User: Which surface of this Treponema HI0074 family nucleotidyltransferase substrate binding protein are we covering with the nanobody?

Target: MDNTQNIRWKQRFQNFEKAFLLLKEIVESKDDLSEYEAIVQEGIVQRFEYTFELAWKTLKDKMEFDGISFERISPKYVFKDAYKSKYIDDIDVWIEMTNSRNLMSHTYDSLKLPEILKNIKEEFYPEMLKIYNYFESEI

Starting nanobody: QLQLVESGGGLVQAGGSLRLSCTASGSISQAGWFRQGPGKEREFVAVISTSGGRVYYVDSVKGRFTISRDNAKNTLYLQMNSLKSEDTAVYYCAALSKVDDNRVYWGKGTRVTVSS

Model: A mostly helical patch that mixes hydrophobic, polar and charged side chains. All structures and binding effects here are computed predictions, not measurements. Numbering runs sequentially along each chain, not by an antibody scheme.

User: How would you describe the impact of V99Q, in the binder's CDR3?

Model: The starting design has no reliable pose, so V99's contacts are unknown. The effect is most likely negative. The glutamine mutant cannot be placed either, leaving the cause open.

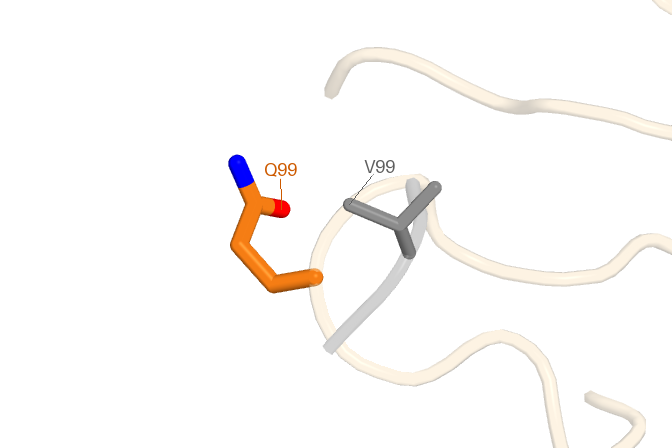
V99Q, with the old side chain gray, the new one orange and no target residue (blue elsewhere) close enough to draw. Only one of the repeated predictions is pictured each time, with dashes for its possible hydrogen bonds; some don't hold up in repeat predictions, and the text doesn't count them.

User: What happens to binding if we go with S49Y in CDR2?

Model: S49's partners are equally unknown. Predicted binding gets weaker, and there is no dependable pose to show whether tyrosine's bulk is responsible.

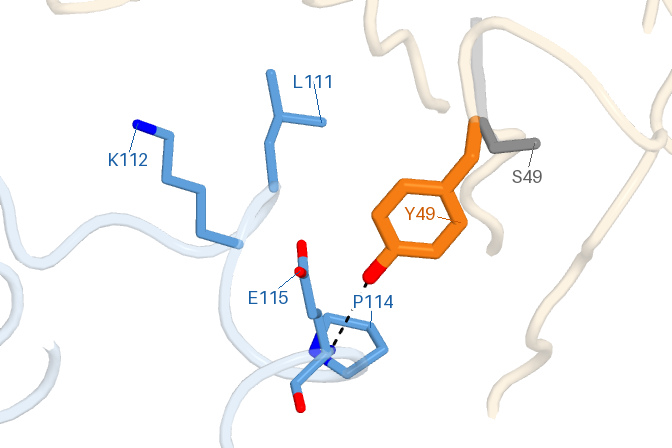
S49Y overlaid in the mutant's pose, with target L111, K112, P114 and E115.

User: Before I order A95V with V99E, does the pair hurt binding?

Model: Neither CDR3 residue has known contacts. Yes, modelled binding suffers. The pose stays uncertain, and the added bulk and charge cannot be judged separately.

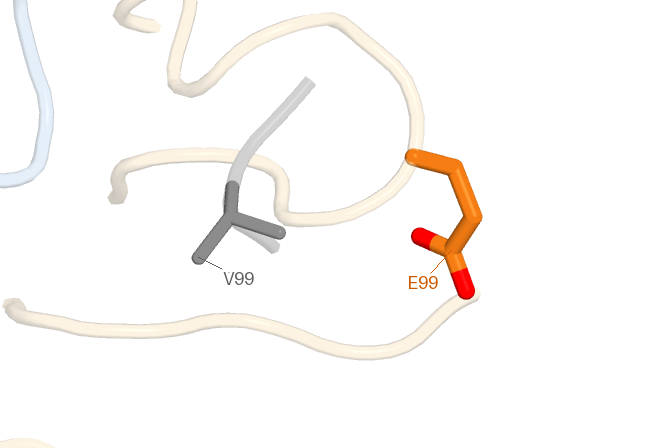
V99E overlaid in the mutant's pose, with no target residue nearby.

User: Assess whether L96I is likely to gain or lose affinity.

Model: L96, also in CDR3, has no assignable partner. The mutant is predicted to lose affinity, with no trustworthy pose to explain why moving the branch point matters. The starting sequence remains the working design.

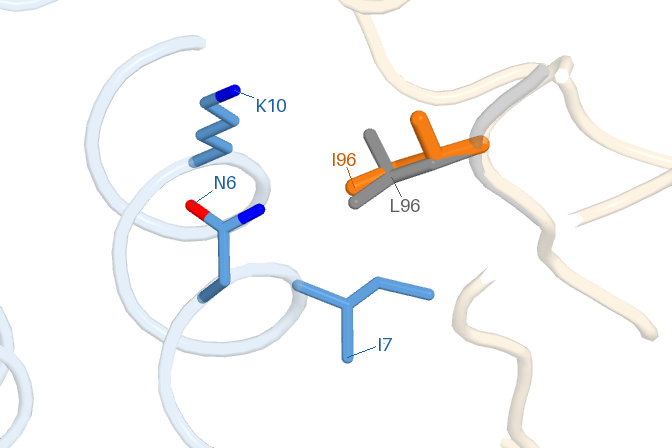
L96I overlaid in the mutant's pose, with target N6, I7 and K10.

User: Say what Y56H with N102E does to the interaction.

Model: Y56 flanks CDR2 and N102 lies in CDR3, both with unresolved contacts. The pair is expected to loosen the interaction. The mutant has no settled pose, and neither substitution can be singled out.

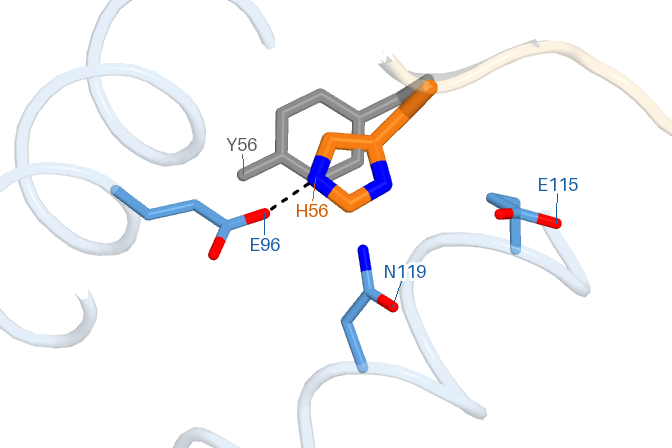
Y56H overlaid in the mutant's pose, with target E96, E115 and N119.

User: How does S97V change affinity?

Model: S97 is another CDR3 residue without defined contacts. Valine raises predicted affinity, and this mutant becomes the working design. The binder now has a credible pose, although V97 makes no lasting target contact. Its branched side chain may help indirectly by shaping the loop.

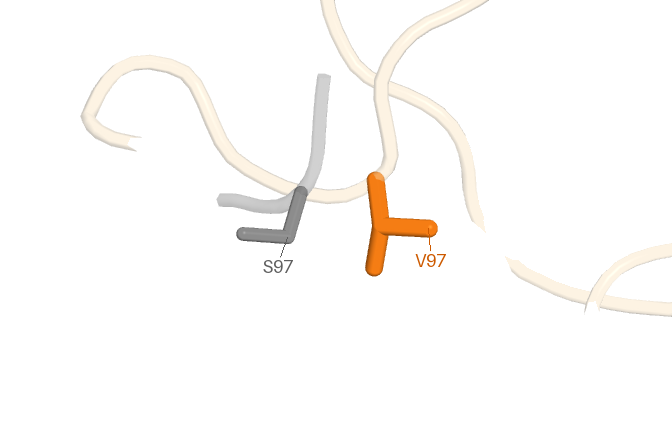
S97V, with no target residue nearby.

User: How would you describe the impact of G32E, just after CDR1?

Model: G32 grazes target I39. The predicted effect is strongly negative, and the pose becomes unreliable. A long, charged side chain probably fits poorly beside that hydrophobic residue, so glycine stays.

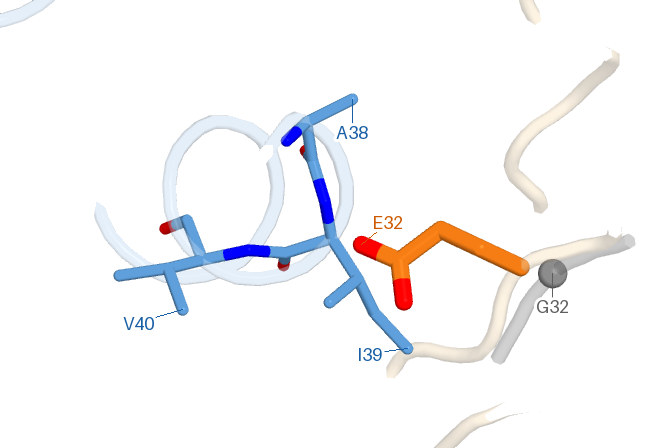
G32E overlaid in the earlier pose, with target A38, I39 and V40.

User: What happens if we go with V99R?

Model: V99 rests against target Q46. Computed binding is roughly unchanged, so valine stays. R99 finds no stable partner, and binder D100 leaves target L22. Gains elsewhere may compensate: binder Q30 hydrogen-bonds to target Q46, binder L96 meets target V40, and binder D101 forms a salt bridge with target R47.

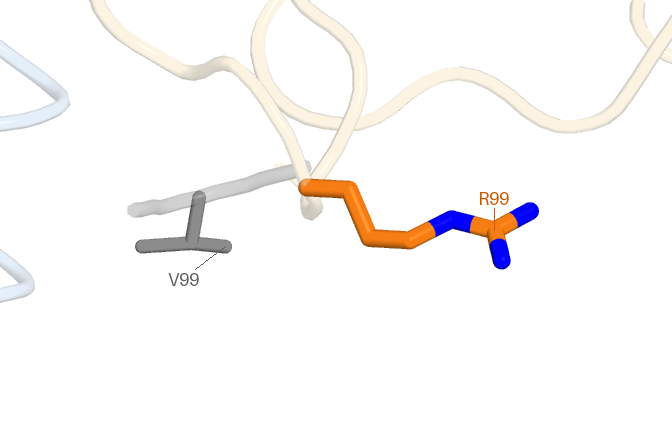
V99R overlaid in the mutant's pose, with no target residue nearby.

User: Before I put Q30N on the order sheet, does it hurt binding?

Model: Q30, in CDR1, lies against target I39, E42 and G43. No, it is predicted to help, and it joins the working design. N30 still touches I39 and E42 and hydrogen-bonds to Q46 and the I39 backbone, suggesting that the shorter amide is better placed. Binder L96, V99 and V104 gain packing, while V47, T50 and R54 give up contacts.

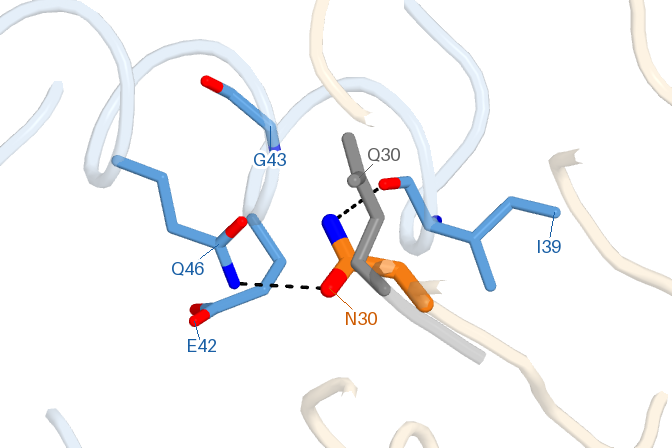
Q30N, with target I39, E42, G43 and Q46.

User: Assess whether V99W is likely to gain or lose affinity.

Model: V99 now sits against target G43 and Q46. A large loss is expected. No reliable pose remains, perhaps because the rigid indole cannot fit against the helix.

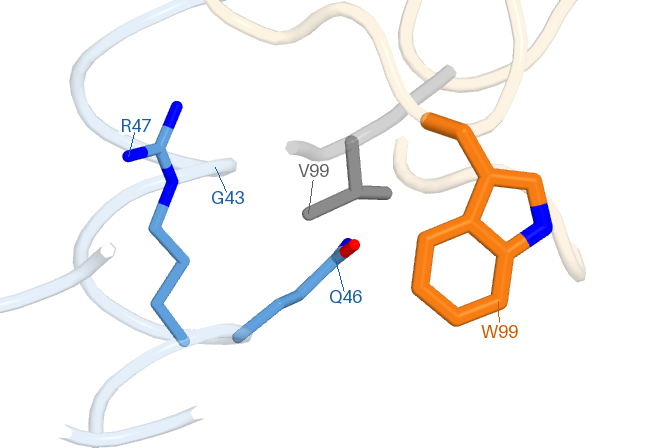
V99W overlaid in the earlier pose, with target G43, Q46 and R47.

User: Say what N30T with V99N does to the interaction.

Model: N30 engages target I39, E42 and Q46, while V99 touches G43 and Q46. The pair tightens the modelled interaction, and both are carried forward.

T30 loses the bond to the I39 backbone but keeps the packing and the Q46 bond. N99 touches target L22 and hydrogen-bonds to R47. Binder T50 regains bonding to Q46 and V47 returns to target E42, while binder D100, N102 and V104 shed contacts. Better polar pairing along the helix may explain the gain, though this mutant alone cannot divide the credit.

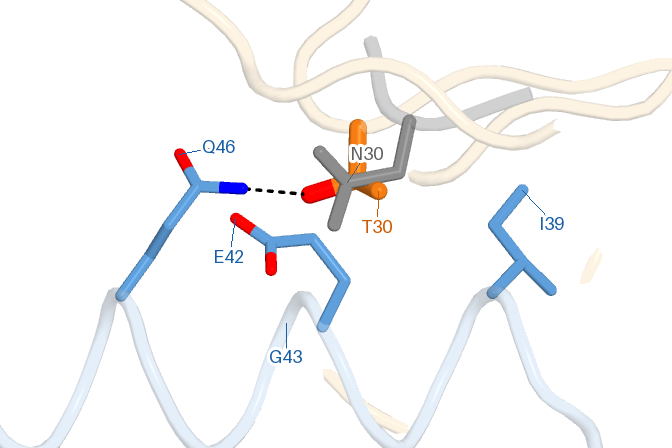
N30T, with target I39, E42, G43 and Q46.

User: How does T30A with S49H change affinity?

Model: T30 contacts target I39, E42 and Q46, and S49 touches E42. The pair lowers predicted affinity. A30 keeps only E42, while H49 lies against E42 and Q46. Losing threonine's packing and hydrogen bond is a plausible cause, but histidine may contribute.

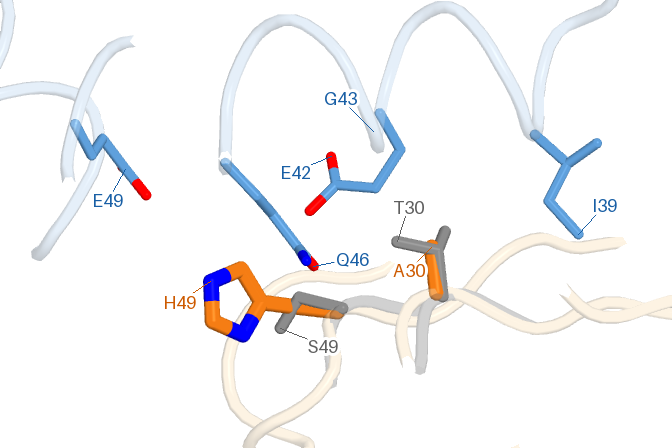
T30A and S49H, with target I39, E42, G43, Q46 and E49.

User: How would you describe the impact of T30N alone?

Model: T30 nestles against target I39 and E42 and bonds to Q46. The computed effect is strongly negative. N30 keeps E42 and Q46 and bonds to the I39 backbone, but loses the I39 packing. With N99 present, threonine's methyl-bearing side chain seems worth more than the extra hydrogen bond.

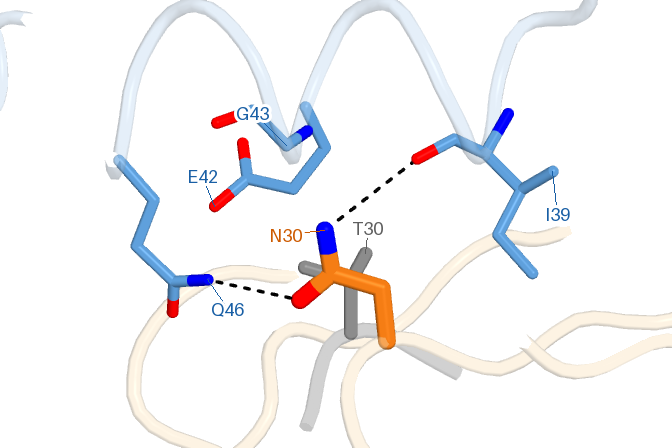
T30N, with target I39, E42, G43 and Q46.

User: What happens if we go with N99V instead?

Model: N99 touches target L22 and bonds to R47. Predicted binding gets much weaker. V99 meets target Y50 and bonds to R47 through its backbone, but binder D101 loses its R47 salt bridge and binder L96 leaves target V40. Asparagine may hold CDR3 in position. Since either reversal is so costly, T30 and N99 appear to work together, and both stay.

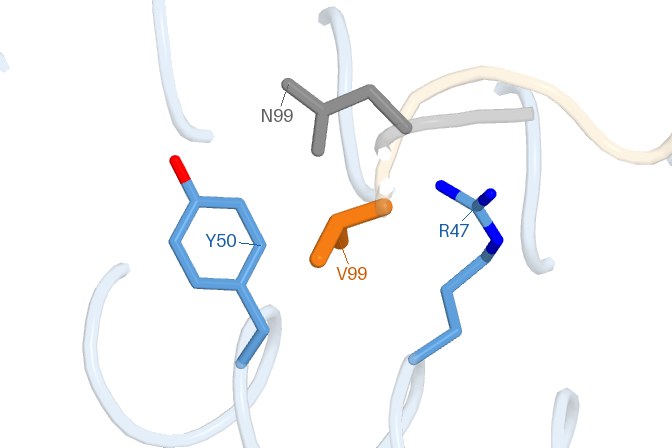
N99V overlaid in the mutant's pose, with target R47 and Y50.

User: Before I order R54Y, in CDR2, does it hurt binding?

Model: R54 forms salt bridges with target E42 and E49, bonds to the M104 backbone and leans on Y108. Yes, binding is expected to suffer badly. Y54 only brushes E42 and Y108, and a neutral ring presumably cannot replace the charge pairing. Binder V47, Y56 and L96 also lose contacts, which new ones from K98 and N102 do not offset.

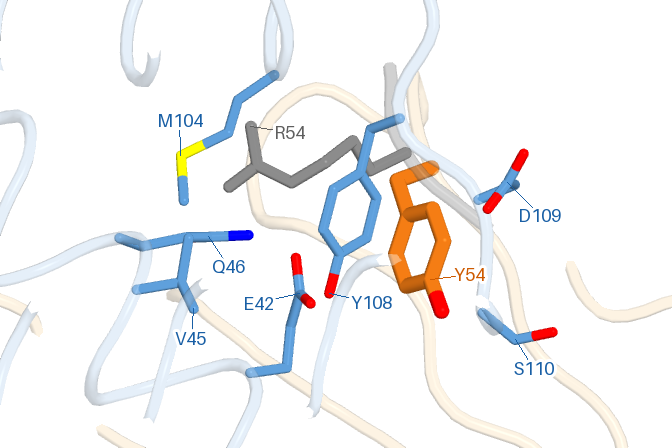
R54Y, with target residues including E42, M104 and Y108.

User: Assess whether D100G is likely to gain or lose affinity.

Model: D100, in CDR3, has no persistent target contact. Likely neither: predicted affinity holds, and aspartate stays. The G100 backbone bonds to target R47, and binder N102 bonds to target E25, R47 and the L22 backbone. Binder N99 loses its contacts and L96 leaves target V40, so the trade appears even.

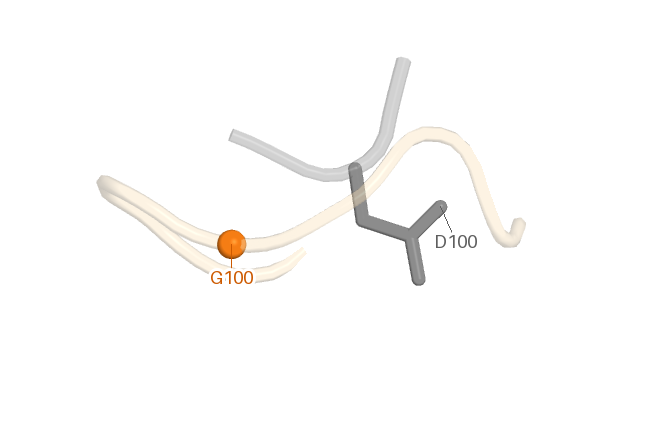
D100G overlaid in the mutant's pose, with no target residue nearby.

User: Which design ranks best overall?

Model: The one carrying Q30T, S97V and V99N. Its predicted binding is far better than the start's, with moderate confidence in the interface.

Its sequence: QLQLVESGGGLVQAGGSLRLSCTASGSISTAGWFRQGPGKEREFVAVISTSGGRVYYVDSVKGRFTISRDNAKNTLYLQMNSLKSEDTAVYYCAALVKNDDNRVYWGKGTRVTVSS

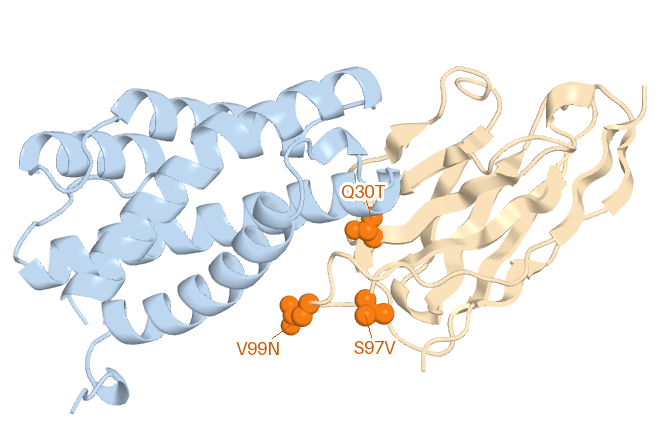
The final complex, with the target pale blue, the binder pale orange and the substituted side chains as orange spheres.

User: What does this target want from a binder?

Model: The predictions favor hydrophobic cover over target A38, I39 and V40, supplied by binder F34, F44, V47, L96 and V104. Around it they favor complementary charges, notably binder R54 against target E42 and E49. Binder D101 also pairs with target R47, and binder R42 with target E37. Binder Y56 bonds to target E42 and covers D109, S110 and L113.

Small polar side chains suit the helix: binder T30 and T50 bond to target Q46, and binder N99 to target R47. Valine is preferred to serine at binder position 97, apparently for indirect reasons.

The predictions argue against glutamate at binder position 32, tryptophan at 99, tyrosine in place of R54, and undoing either half of the T30 and N99 pair.